Interviewer: The target is a bacterial plasmid stabilization system protein.

Its sequence: MKIQWSPVALDRASECAAYIAVDKPAAAKDWIYELFDSVGLLASTPYMGRVVPELNNARYREILFGNYRVIYSIKAEHIEILTIRGVRQILASEKFD

The starting minibinder: DAKDKPRLLRLLMNAISIYFEEFEEEMGTTDLEKAREWLLTQGFSKKFLDNFYNLIEEVEAAQ

This is the structural model for those sequences.
């Protein structure tokens, strides 16, 4: 499956990388490549993410990437990366999964 | 680092390829600077586009 990124998702990824780069520029570079690698896995395993629990809508799924949630939707011919959000309820510290 | 930037450019080009296709269909041109202005109207931020276009230039200069 092909993966397409929305402008919102790209802006969020850039903002996250820029935030990291303030103190750790090398880590920000690693972070962005690892993000693309992780999202790239969806091309072969579209359902690996779970349905976003607070939306209660099977059209929206998420994968976890570090302290971030990557929100996506599976379309007929491609996967659309919709946005990236921080897990401030990182407190979703495993026991909510 | 020089090997990482061409990889990033390929990833970004693939990630947004549909927008460049739409631009060409709508505007009848592949002019990169006109595309940049059009992408702003599609929701891409100026900061993202500045970085993306700088990356294009850096990769081309290294070839």
């Amino acid at each position: 499956m092909k993966i397409q990124w929305s402008p919102v998702a790209l802006d969020r990824a850039s903002e996250c990388a820029a935030y990291i780069a303030v103190d750790k520029p090398a880590a920000a570079k690693d972070w962005i490549y690892e993000l693309f690698d992780s999202v790239g896995l969806l091309a072969s395993t579209p359902y690996m993410g779970r349905v976003v629990p607070e939306l209660n809508n099977a059209r929206y799924r998420e994968i976890l990437f570090g302290n971030y949630r990557v929100i996506y939707s599976i379309k007929a011919e491609h996967i659309e990366i919709l946005t990236i959000r921080g897990v401030r309820q990182i407190l979703a510290s495993e026991k909510f999964d | 680092d020089a090997k990482d930037k061409p990889r990033l450019l390929r990833l970004l080009m693939n990630a947004i390829s549909i927008y460049f296709e739409e631009f060409e269909e709508e505007m009848g041109t592949t002019d990169l600077e006109k595309a940049r202005e059009w992408l702003l109207t599609q929701g891409f931020s100026k900061k993202f586009l500045d970085n993306f276009y700088n990356l294009i230039e850096e990769v081309e200069a290294a070839q």

Designer: Every structure and every effect on binding here is a computed prediction, not a measurement.

Interviewer: The first trial is A15G, in the binder's first helix. Does it help or hurt?

Designer: It is predicted to hurt. Binder Ala15 rests against target Trp5, and their backbones share a hydrogen bond. With glycine, the binder cannot be placed reliably on the target. Losing the methyl group may cost packing and helix stability that this design cannot spare.

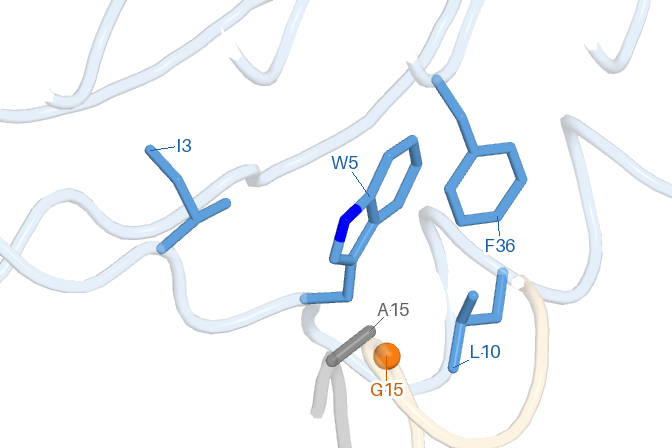
A15G near target Ile3, Trp5, Leu10 and Phe36, with the old side chain gray, the new one orange and target residues blue. The close-ups each come from a single predicted structure, whose polar contacts are dashed; the text counts only contacts that most of the models share.

Interviewer: True or false: with F48R, in the third helix, the binder no longer binds as well as the starting design.

Designer: True, predicted binding is far worse. Binder Phe48 lies against target Leu10, and with arginine no dependable binding arrangement emerges. A charged group probably suits that nonpolar contact poorly.

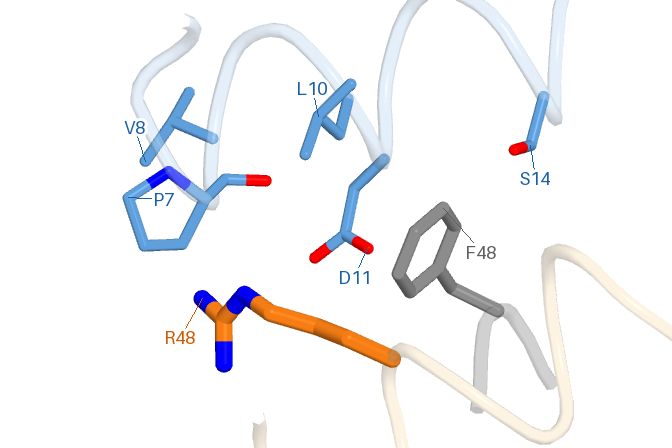
F48R near target Pro7, Leu10 and Asp11.

Interviewer: Will the target be bound less tightly after L11Y, in the first helix?

Designer: No, more tightly, according to the prediction. Binder Leu11 touches only target Phe36, whereas tyrosine spans Tyr33, Phe36 and Asp37 on that target helix and hydrogen bonds to Asp37. A broad ring with a polar tip seems to match this aromatic patch with its acidic edge. Elsewhere, binder Ile18 gains contacts with target Lys2 and His78, while binder Tyr19 leaves target Pro7. This variant becomes the working design.

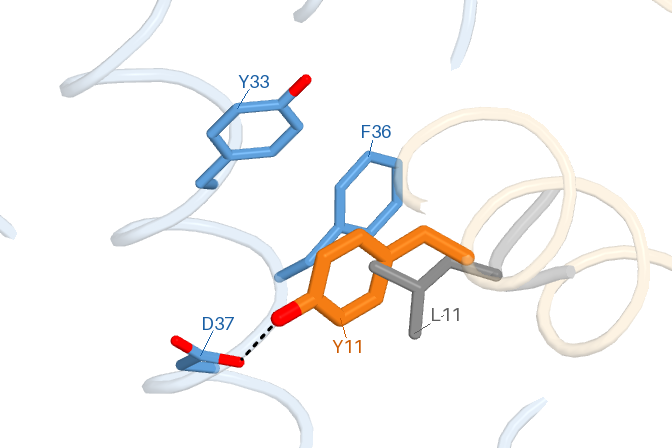
L11Y beside target Tyr33, Phe36 and Asp37.

Interviewer: Estimate whether F44Y, in a binder loop, improves, impairs or maintains binding.

Designer: It is expected to impair it severely. Binder Phe44 covers target Pro7 and Leu10, and with tyrosine the binder's placement becomes uncertain. The added hydroxyl may be crowded, or buried without a hydrogen bond partner.

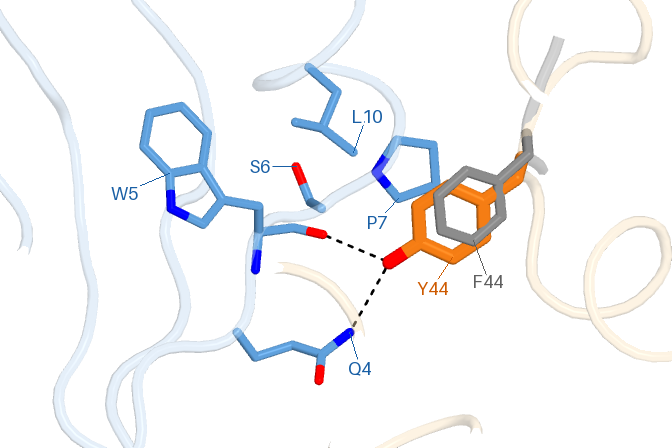
F44Y near target Trp5, Pro7 and Leu10.

Interviewer: True or false: relative to the working design, I18L in the first helix would favor binding.

Designer: True, modelled binding improves. Both side chains touch target Lys2, Gln4 and His78, so the contacts alone don't explain it. Leucine branches farther from the backbone and may sit more comfortably in the helix. The working design now carries L11Y and I18L.

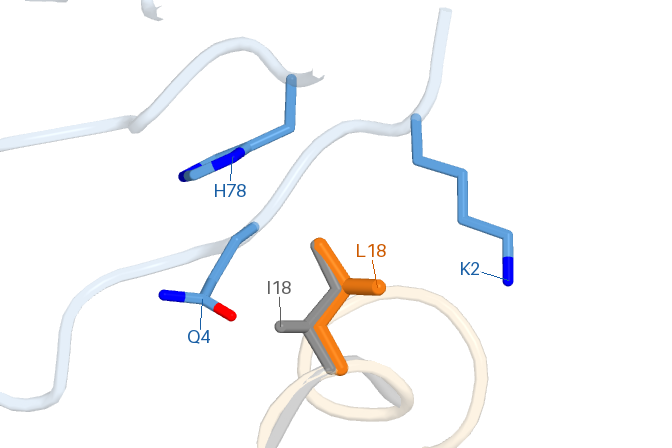
I18L beside target Lys2, Gln4 and His78.

Interviewer: Would A15G disrupt binding in this working design?

Designer: No, predicted binding looks about the same. Glycine loses the packing against target Trp5 but keeps the backbone hydrogen bond, and binder Asp4 gains contact with target Tyr33. Perhaps the two adopted changes make the methyl group less necessary. With no clear gain, alanine stays.

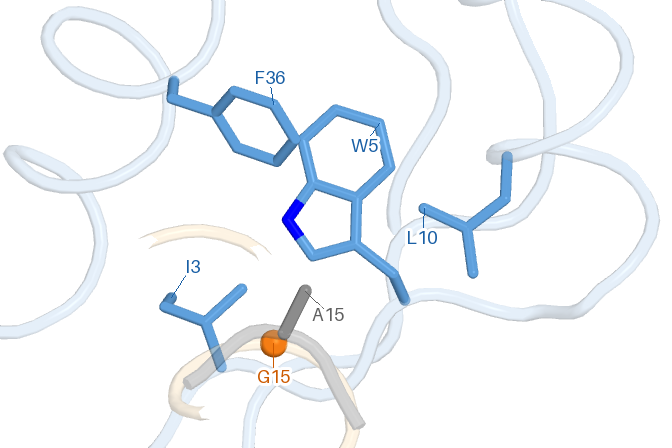
A15G near target Ile3, Trp5, Leu10 and Phe36.

Interviewer: Does L8V, in the first helix, help or hurt?

Designer: It hurts in the prediction. Valine, like leucine, touches target Tyr33, but it is shorter and less suited to a helix, which may be the cost. A new salt bridge from binder Asp1 to target Lys29 and a hydrogen bond from binder Asp4 to target Tyr33 don't make up the difference.

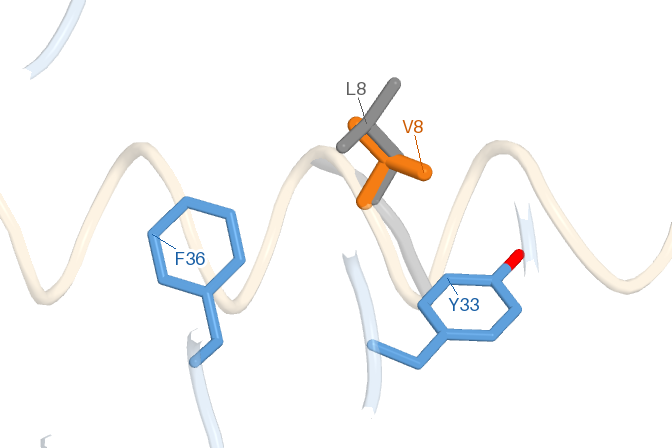
L8V beside target Tyr33 and Phe36.

Interviewer: True or false: with I16F, in the same helix, the binder no longer matches the working design.

Designer: True, it is predicted to bind far less well. Binder Ile16 only grazes target Trp5 and Leu10, while phenylalanine presses against Leu10. That fuller contact doesn't account for the drop, though the ring may be too bulky for the space.

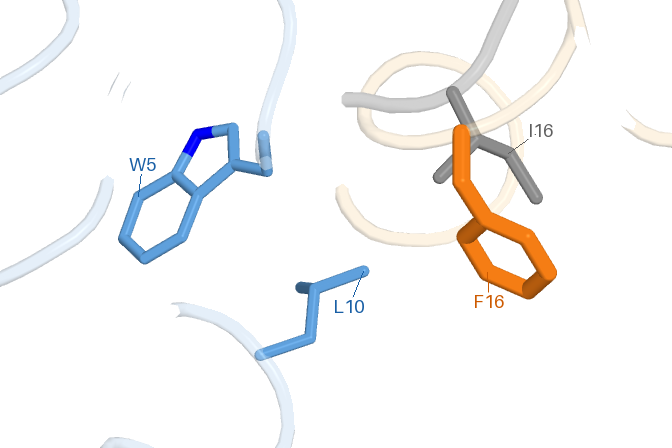
I16F near target Trp5 and Leu10.

Interviewer: Will the target be held less tightly after S45T, in the binder's loop?

Designer: Yes, less tightly, as modelled. Binder Ser45 hydrogen bonds to target Asp11, which threonine hardly reaches. Its extra methyl group may turn the hydroxyl away. Binder Asp4 gains contact with target Tyr33, but the working design keeps serine.

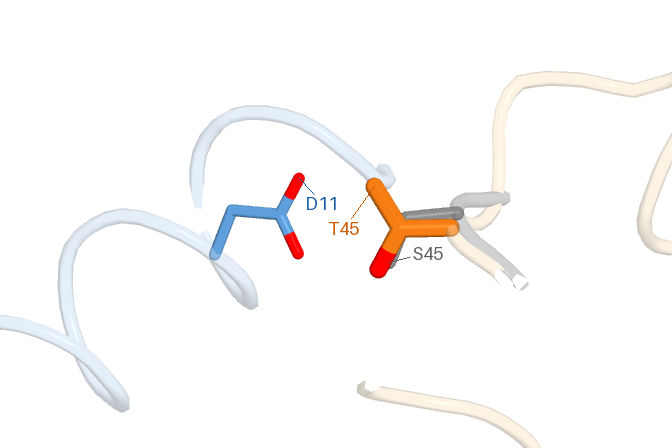
S45T beside target Asp11.

Interviewer: What is your estimate for L18A: is binding improved, impaired or maintained?

Designer: Likely impaired, the prediction says. Binder Leu18 meets target Lys2, Gln4 and His78, while alanine just brushes Gln4 and seems too short for the site. Binder Glu21 also loses its salt bridge to target Lys2, and binder Tyr11 its packing against target Asp37. New contacts from binder Leu12 to target Phe36 and binder Tyr19 to target Pro7 don't compensate.

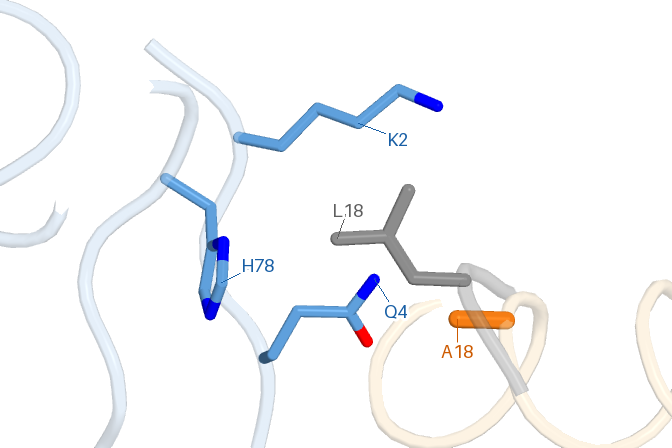
L18A near target Lys2, Gln4 and His78.

Interviewer: True or false: Q42M, in the second helix, would favor binding.

Designer: False, computed binding is essentially unaffected. Either side chain only skims target Pro7, so this position probably contributes little. Binder Leu12 picks up contact with target Phe36, but the change is not carried forward.

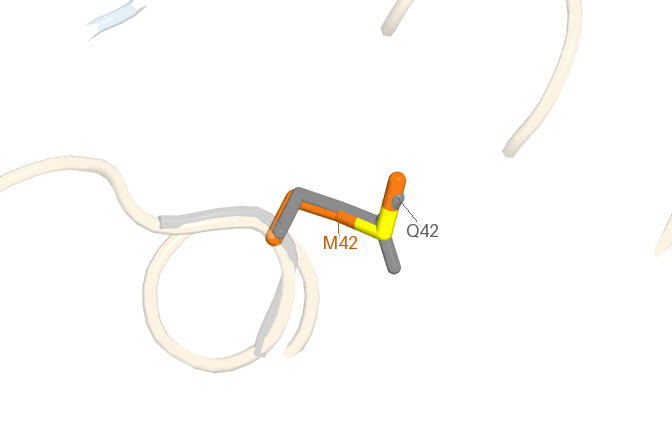
Q42M, with no target residue close enough to be drawn.

Interviewer: Would Y11V disrupt binding?

Designer: Yes, it is predicted to weaken it. Valine still touches target Tyr33 and Phe36 but gives up both the packing and the hydrogen bond with target Asp37. Binder Leu8 also trades its packing against target Tyr33 for a backbone hydrogen bond. Both valine and leucine trail tyrosine at binder position 11, which suggests that reaching the aspartate matters.

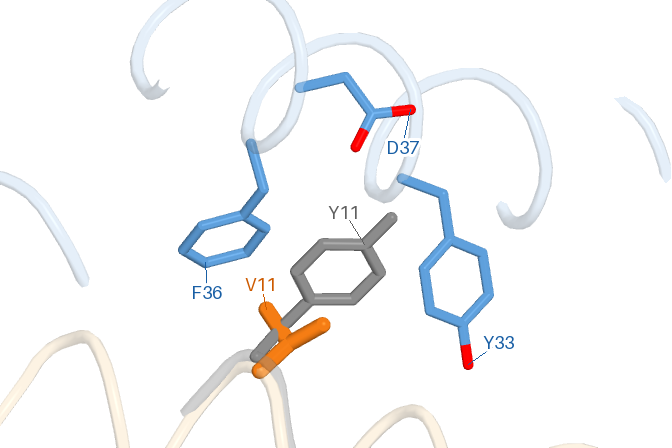
Y11V beside target Tyr33, Phe36 and Asp37.

Interviewer: Does F48L help or hurt?

Designer: It hurts predicted binding. Leucine keeps the contact with target Leu10, but packing is lost between binder Tyr11 and target Asp37, and between binder Leu18 and target Lys2. The larger ring may help seat the whole binder.

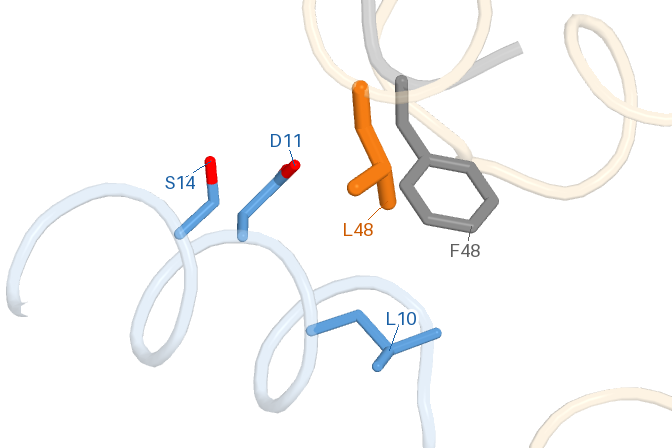
F48L near target Leu10, Asp11 and Ser14.

Interviewer: True or false: with L8M, the binder no longer binds as well as the working design.

Designer: False, it is now expected to bind better. Methionine keeps leucine's contact with target Tyr33 and extends to target Ile32. A long, flexible, nonpolar chain seems to reach surface that leucine and valine miss. L8M joins L11Y and I18L in the working design.

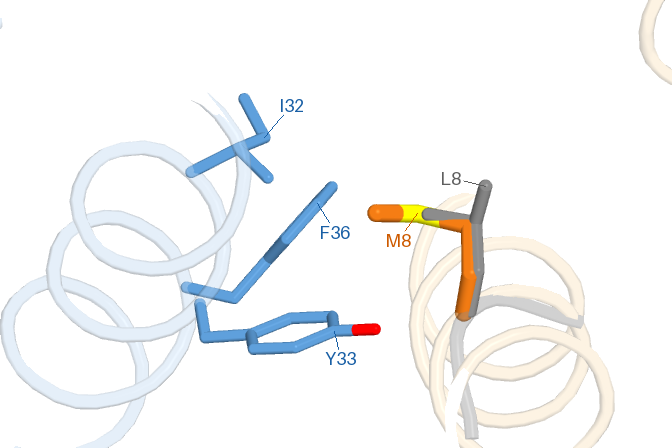
L8M beside target Ile32, Tyr33 and Phe36.

Interviewer: Will the target be bound less tightly after N14T, in the first helix?

Designer: No, about equally tightly in the prediction. Asparagine and threonine both make only glancing contact with target Ile3, so there appears to be little to gain or lose. Asparagine stays.

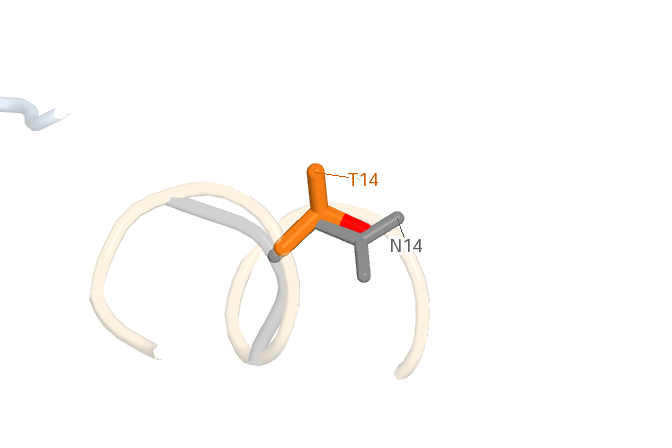
N14T, with no target residue near enough to show.

Interviewer: Estimate whether R7F, also in the first helix, improves, impairs or maintains binding.

Designer: It is predicted to impair it greatly. Binder Arg7 lies along target Tyr33 and forms a salt bridge with target Asp37. Phenylalanine preserves only the packing, so the missing charge pair is the likely cause.

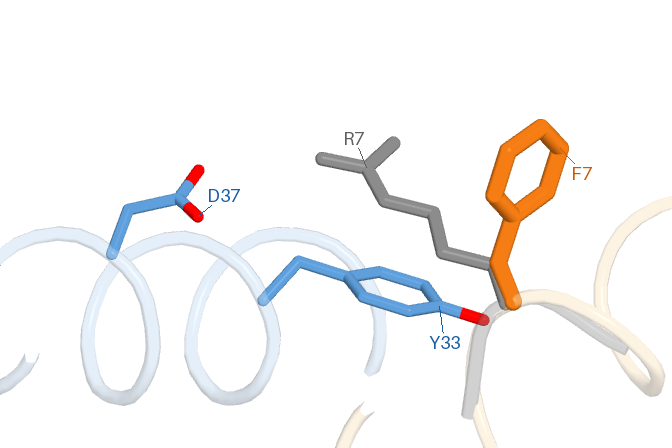
R7F beside target Tyr33 and Asp37.

Interviewer: True or false: relative to the working design, L18F would favor binding.

Designer: False, it strongly disfavors modelled binding. Phenylalanine still touches target Lys2, Gln4 and His78, but the salt bridge from binder Glu21 to target Lys2 disappears. The ring may crowd a site that alanine underfills.

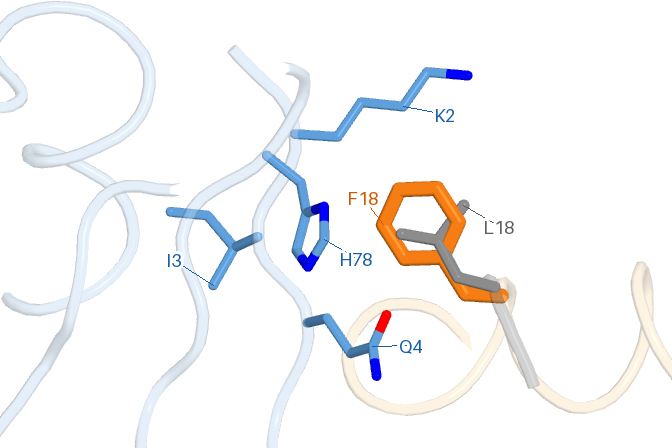
L18F near target Lys2, Ile3, Gln4 and His78.

Interviewer: Which variant ranks highest overall?

Designer: The one carrying L8M, L11Y and I18L. It is predicted to bind far better than the start, and its interface is modelled with confidence.

Its sequence: DAKDKPRMLRYLMNAISLYFEEFEEEMGTTDLEKAREWLLTQGFSKKFLDNFYNLIEEVEAAQ

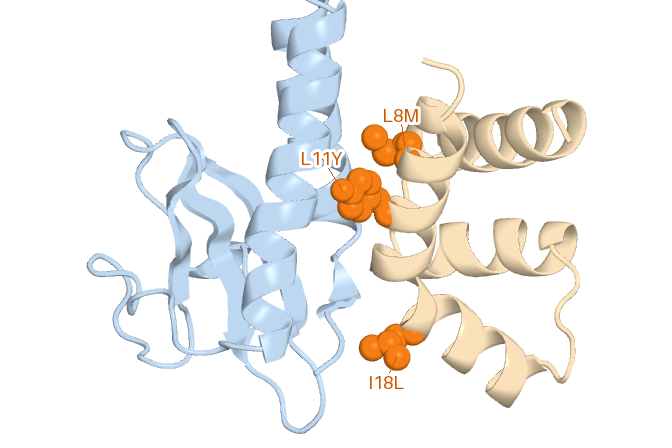
The whole final complex, with the target pale blue, the binder pale orange and the side chains changed by L8M, L11Y and I18L as orange spheres.

Interviewer: So what does this target want from a binder?

Designer: Against the target helix bearing Ile32, Tyr33, Phe36 and Asp37, the predictions favor a positive charge at binder position 7, a long nonpolar chain at 8 and a hydrogen-bonding ring at 11: arginine, methionine and tyrosine.

Along the target's strand, they favor keeping binder Ala15, with its backbone bond to target Trp5, since glycine is tolerated in only one of two backgrounds. Beside target Lys2, Gln4 and His78, they prefer a medium-sized leucine at binder position 18, with binder Glu21 pairing with the lysine.

Around target Pro7 and Leu10, they favor plain aromatic rings at binder positions 44 and 48, with binder Ser45 offering its hydroxyl to target Asp11.

On the binder, they disfavor valine at 8 or 11, alanine at 18, threonine at 45 and leucine at 48. The largest predicted losses come from phenylalanine at 7, 16 or 18, tyrosine at 44 and arginine at 48.